# A minibinder for a Vibrio methyl-accepting chemotaxis protein

The target is a methyl-accepting chemotaxis protein from Vibrio, possibly just one domain of it.

Target sequence: IARLESDVQNISSSLEVIQDIAEQTNLLALNAAIEAARAGDQGRGFAVVADEVRKLASRTQDSTGDIHKMIEQLKSGSDAAVRAMVSSQARGEATVEEARAASVALQDIQAAIANIMDMNTLIATATEEQSQVGQEISQRVEVISQQSS

The site is a long helical surface where hydrophobic residues such as I18, I21, L28, F46, L56 and I67 mix with polar and charged ones. A 92-residue minibinder meets it through helix 1, the following loop and helix 3.

Starting binder: SKKLKKKLKKLKKALAELYEFLGFDPDGKPVKGGKLPKEVKKKQKKRVKAGMSPQEIVDLFPADVEEAASEKIEAFEEAWDEVIEELREILS

Folding the sequences together gives this model.
Amino acid sequence: IARLESDVQNISSSLEVIQDIAEQTNLLALNAAIEAARAGDQGRGFAVVADEVRKLASRTQDSTGDIHKMIEQLKSGSDAAVRAMVSSQARGEATVEEARAASVALQDIQAAIANIMDMNTLIATATEEQSQVGQEISQRVEVISQQSS
Amino acid sequence: SKKLKKKLKKLKKALAELYEFLGFDPDGKPVKGGKLPKEVKKKQKKRVKAGMSPQEIVDLFPADVEEAASEKIEAFEEAWDEVIEELREILS
């Protein structure tokens, strides 16, 4: 970004020099036309040259304008790209944080599943013990029933 | 860029040569002492050696100025086009 900003500044500085040259060319044409007019018949050759320099100056002004537009378009596009990159970075950081939160949640779920498995083992052991106690109670009920008789 | 700076230097030289040819200092003011461009003097000298009359030489002065100026204008135009081309390449 700093390098891009430096490059834009360098190009703008160069364009400023070019614009100055175009202005100097235009002034040369004007000054030449004035001196040709003062010289009368002796200035006819210079009058033709002054007109040719004027046409050249006009062309240089047009070319400079076109380049200026290109620079403004480049600057606008560069600014838009920077803004998009900053936005994309912020979204990426948010996505990474969401992924971290999901990972922690999955770890908690894994721990809960492990606890459930431990409880199922304890339940299985307790169920077996209840079955043994139930069988013992059943045997005692049978004995009691036989004694009444 | 280094390439652009070189082309800009050539362009400045071409403009300075146009100023000098037309008899102006870099500030755009007429140079005191109004000397003929060297290129026009050279043509006049050739015509004297060829035996052309003074009036014939004077009559050709506007054309001599136009022809000599054509080289300077073309040099400036070429240098200008090179600078613009280089800028367009950098910006593309």

Nothing here is measured: every structure and outcome is a computed prediction. Each trial makes swaps in the binder and is compared with the incumbent, the best design so far.

## Trial 1: K12R and F24Y

Together, K12R and F24Y decrease the binder's predicted affinity. In the incumbent, K12 lies against target I21, and loop residue F24 nestles among target L28, N31, A32 and E35. Arginine keeps the charge with a bulkier tip, while tyrosine adds a hydroxyl that may be hard to accommodate. The variant cannot be placed reliably, so the contacts do not reveal which swap hurts. Both are dropped.

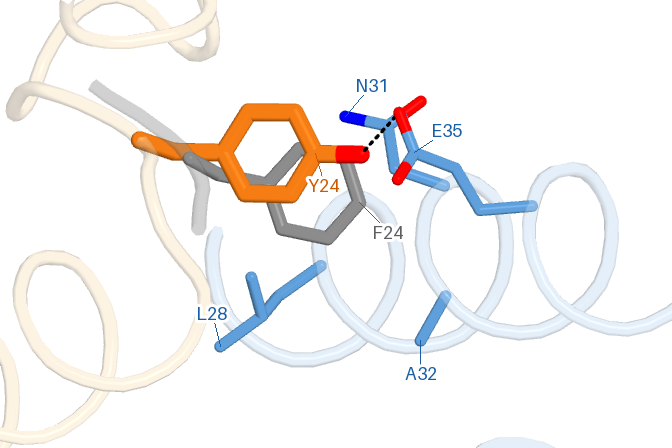
F24Y beside target L28, N31, A32 and E35, with the old side chain gray, the new one orange and target residues blue. Here and below, any dashes link polar atoms that lie close in one sampled model; only those that persist from model to model count as bonds in the text.

## Trial 2: I84M and L91E

With I84M and L91E in place, the binder is expected to bind worse. On helix 3, I84 meets target S63 and I67, and L91 meets target I11, M70 and I71. No dependable pose emerges for the variant. A charged glutamate among those hydrophobic residues is the likelier problem, though the flexible methionine may contribute. The incumbent stays.

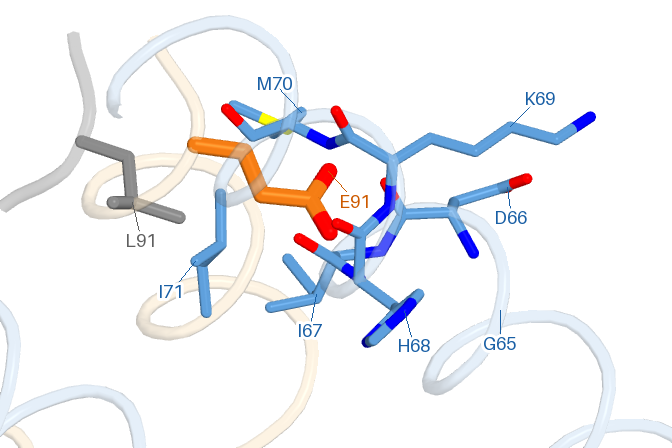
L91E near target I67, M70 and I71, with the variant laid onto the earlier design's pose.

## Trial 3: K5E and V58E

If the binder acquires K5E and V58E, the complex is predicted to be more stable. Position 5, on helix 1, has no lasting target contact with either side chain. V58, on helix 3, has none either, but E58 forms a salt bridge with target R44, a plausible source of the gain. Binder F24 and L36 also reach target F46, while I73 loses target V53. Both swaps carry forward.

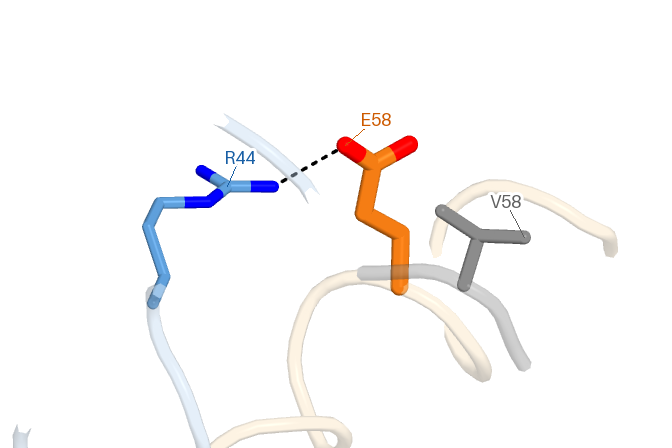
V58E and target R44, with the old binder laid onto the new pose.

## Trial 4: V65I and I84A

The V65I and I84A swaps sharply decrease predicted affinity. Both lie on helix 3, where V65 touches target G45 and I84 touches target S63. Isoleucine adds one carbon, whereas alanine removes most of a side chain and may leave a gap. With the variant's placement uncertain, that remains an inference. Neither is kept.

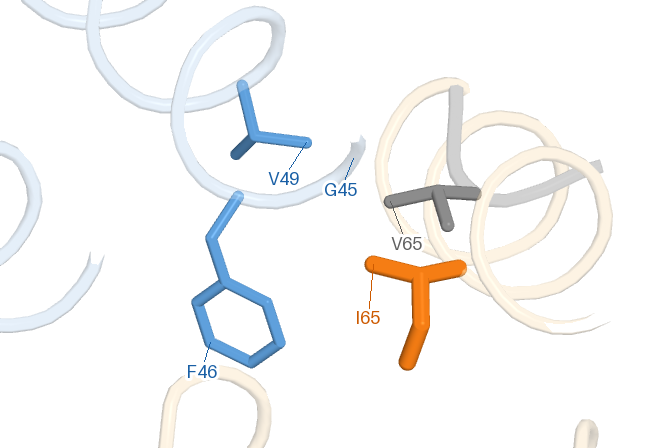
V65I beside target G45, F46 and V49.

## Trial 5: Y19I and F76H

Carrying Y19I and F76H, the binder plausibly binds worse in the model. Y19, on helix 1, hydrogen-bonds to the backbone of target Q24 and leans on Q24 and L28; isoleucine keeps only L28. F76, on helix 3, spans target I21, T25, L56 and T60. Histidine holds L56 and hydrogen-bonds to T25 but gives up I21 and T60. The new polar bond apparently cannot repay the combined losses, and the incumbent stands.

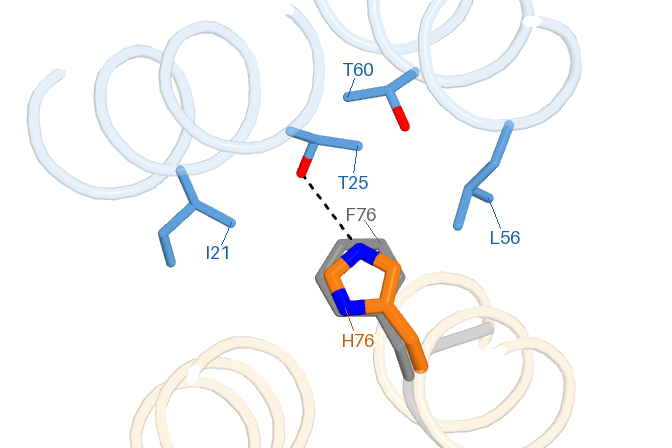
F76H among target I21, T25, L56 and T60.

## Trial 6: L8I and V65I

Given L8I and V65I, the complex should be more stable, according to the prediction. On helix 1, I8 keeps the leucine's contact with target I18 but lets go of S14. I65 reaches beyond target G45 to F46, which binder F61 now also meets as F24 and L36 withdraw. Better hydrophobic cover from helix 3 may explain the gain. Both swaps are adopted, and the result points to I84A as the likely trouble in trial 4.

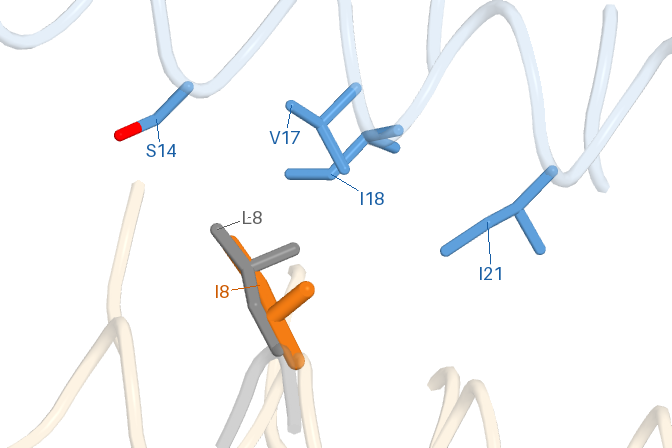
L8I near target S14, V17, I18 and I21.

## Trial 7: L4G and F76L

Combining L4G and F76L greatly decreases the binder's predicted affinity. L4, on helix 1, only grazes target S14, but glycine could loosen that helix. Leucine at 76 stays hydrophobic, yet may be too small to span target I21, T25, L56 and T60 as the ring does. The model finds no convincing arrangement to distinguish these explanations, and both swaps are discarded.

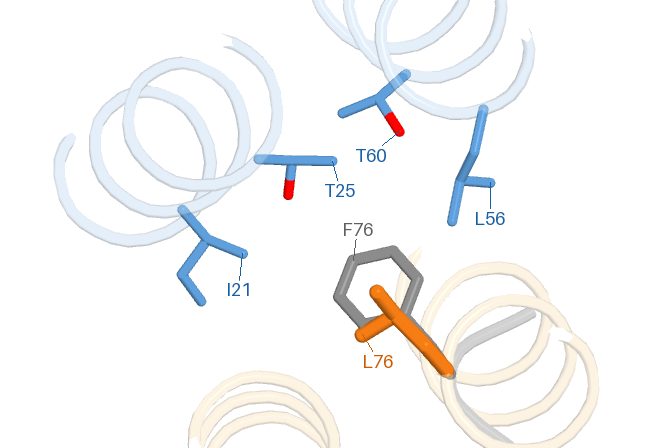
F76L among target I21, T25, L56 and T60.

## Trial 8: I65V and E66Y

With I65V and E66Y, the binder is expected to bind about the same. Valine retains target G45 but loses F46, where binder L36 replaces F61. Next along helix 3, tyrosine keeps the glutamate's contact with target V48 and adds E52. A loss and a gain may cancel, or both may matter little. The incumbent keeps I65 and E66.

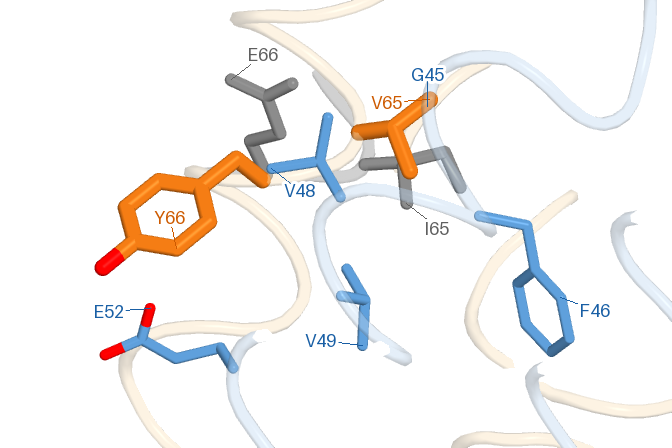
E66Y and I65V beside target G45, F46, V48, V49 and E52.

## Trial 9: L11K and F76M

Should the binder take on L11K and F76M, the predicted complex becomes far less stable. Both original residues, L11 on helix 1 and F76 on helix 3, rest against target I21. Lysine brings charge to that hydrophobic spot, and methionine replaces a broad ring with a flexible chain. Either could be costly, but there is no trustworthy pose to inspect. The incumbent holds.

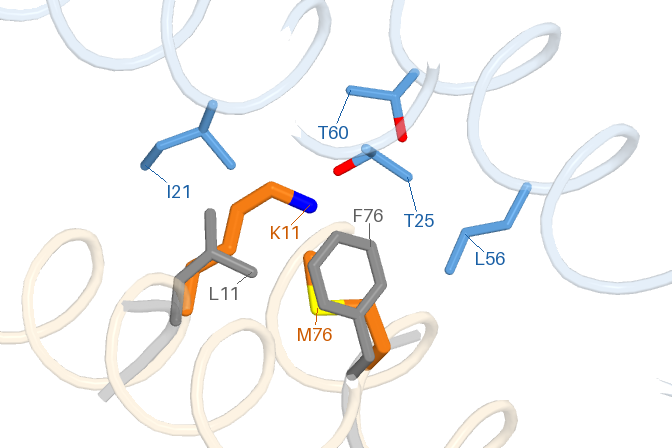
F76M and L11K, shown with target I21, T25, L56 and T60.

## Trial 10: P30K and I90L

The P30K and I90L swaps increase predicted affinity. In the loop, lysine touches target E35 just as proline does. Its positive charge may suit that acidic neighbor, although no salt bridge appears. Near the end of helix 3, L90 only brushes target I11, which isoleucine contacts more fully, and binder I73 loses target E52. The contacts do not clearly explain the gain. Both swaps join the incumbent.

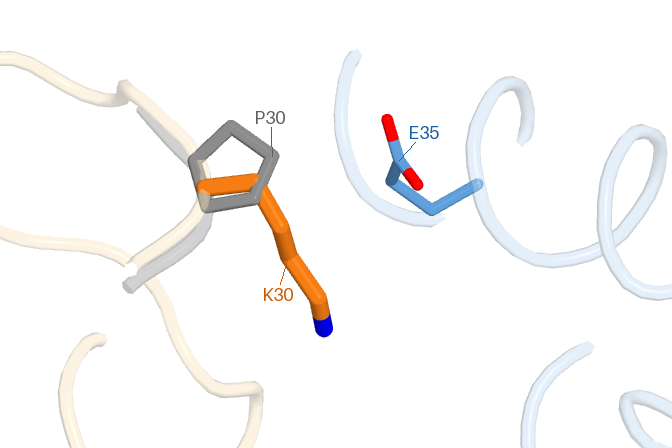
P30K beside target E35.

## Trial 11: A69G

With A69G alone, the binder is predicted to bind better. Alanine on helix 3 sits against target V49, which glycine scarcely reaches. Helix 1 picks up the contact: F21 and L22 now meet V49, and L22 also meets target A32, although binder G28 loses its backbone hydrogen bond to target N31. Glycine usually destabilizes a helix, but here removing a methyl group may let larger neighbors settle closer. The swap is kept.

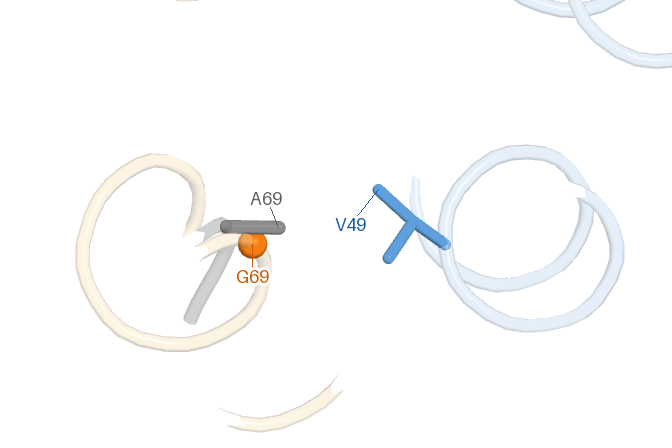
A69G next to target V49.

## Trial 12: P62A

Assuming the binder acquires P62A, the modelled complex is about as stable as before. Proline on helix 3 rests on target R44, while alanine only skims R44 and G45. Binder D59 gains a salt bridge to R44, but E58 comes near the like-charged target D41. These changes may offset one another. The incumbent retains proline.

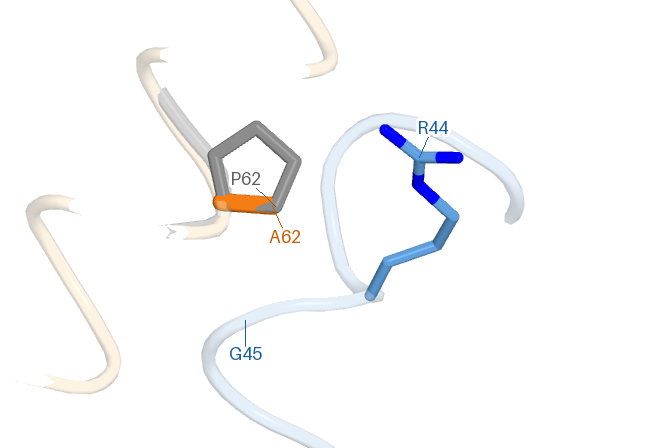
P62A beside target R44 and G45.

## Trial 13: S70A and W80L

Making S70A and W80L on helix 3 leaves predicted affinity essentially unchanged. Alanine gives up the serine's faint contact with target E52. W80 covers target I18, T60 and S63, whereas leucine keeps only T60, and binder F76 slips off T25 and T60. New contacts, from I8 to target S14 and I73 to target L56, may compensate. Neither swap is adopted.

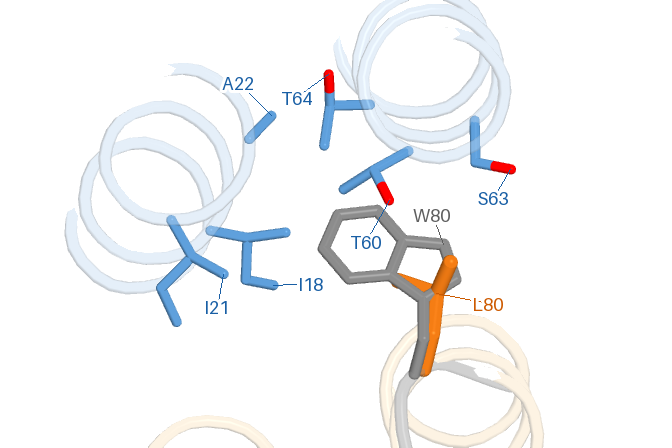
W80L near target I18, I21, A22, T60, S63 and T64.

## Trial 14: A16L and P62A

Bearing A16L and P62A, the binder should bind much as before in the model. Position 16, on helix 1, does not engage the target as either residue, so the added bulk seems to have nothing to cover. A62 again loosens contact with target R44, with the same charge trade seen in trial 12. The incumbent remains.

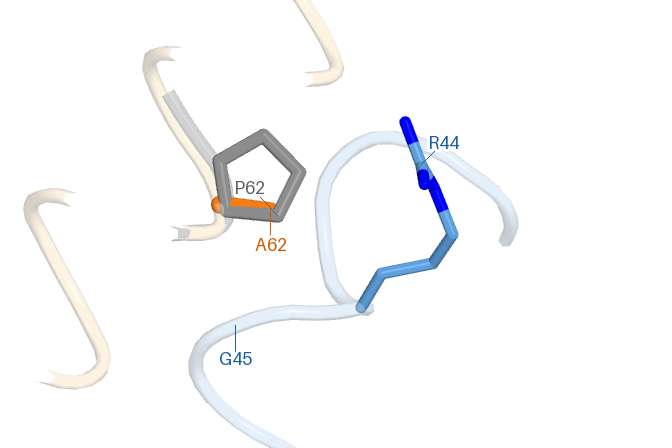
P62A with target R44 and G45.

## Trial 15: P62A and W80L

With both P62A and W80L, the complex is predicted to be about equally stable. This time A62 stays against target R44, and E58 gains a backbone hydrogen bond with R44 while approaching target D41. Leucine again loses target I18 and S63. The tryptophan appears replaceable despite its wide reach, a reminder that contact area need not track importance. Neither swap carries forward.

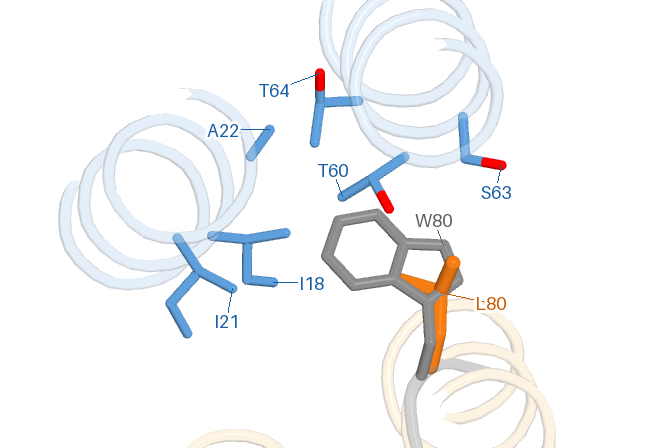
W80L with target I18, I21, A22, T60, S63 and T64.

## Trial 16: K30R and F61H

The K30R and F61H swaps do not appreciably alter predicted affinity. In the loop, arginine preserves both the positive charge and the contact with target E35. On helix 3, histidine loses the phenylalanine's contact with target F46, suggesting that this aromatic pairing is dispensable. The incumbent is unchanged.

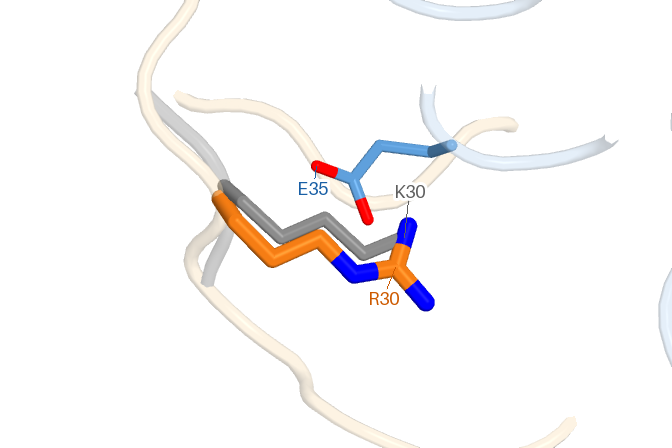
K30R beside target E35.

## The final design

The best design comes from trial 11 and carries K5E, L8I, P30K, V58E, V65I, A69G and I90L. It is predicted to bind far better than the starting binder, with a confidently modelled interface.

Final binder: SKKLEKKIKKLKKALAELYEFLGFDPDGKKVKGGKLPKEVKKKQKKRVKAGMSPQEIEDLFPADIEEAGSEKIEAFEEAWDEVIEELRELLS

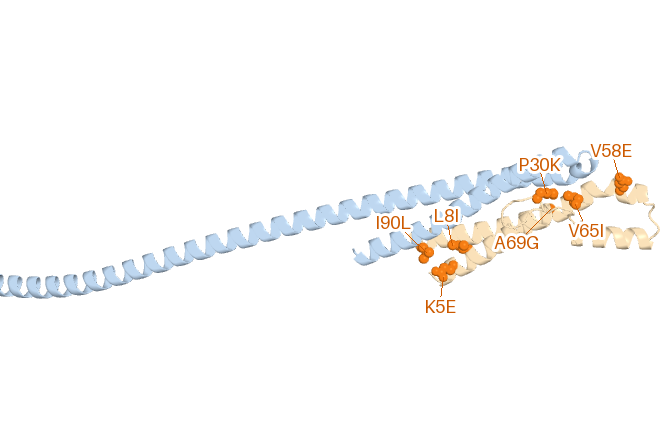
The final complex, with the target pale blue, the binder pale orange and side chains that differ from the start as orange spheres.

## What this target wants from a binder

The predictions favor a long hydrophobic face. Binder F76 spans target I21, T25, L56 and T60, supported by L11 at I21, while I84, L87 and L91 cover the patch around target I67 and M70. Y19 supplies a backbone hydrogen bond to target Q24, and F24 lies over target L28 and A32.

Around target F46 and V49, the models favor hydrophobic F21, L22 and I65, with glycine at 69 apparently making room. Complementary charge also seems suitable: glutamate at 77 for target R59, glutamate at 58 near R44, and lysine or arginine at 30 near E35. The salt bridge from E58 does not persist in the final model, however. Binder positions 16, 61, 62, 66, 70 and 80 tolerate the swaps tried.

The predictions discourage replacing F76 with histidine, leucine or methionine, putting charge at 11 or 91, shrinking I84 to alanine, and giving up Y19. Each of these appears alongside another swap, so its individual cost remains an inference.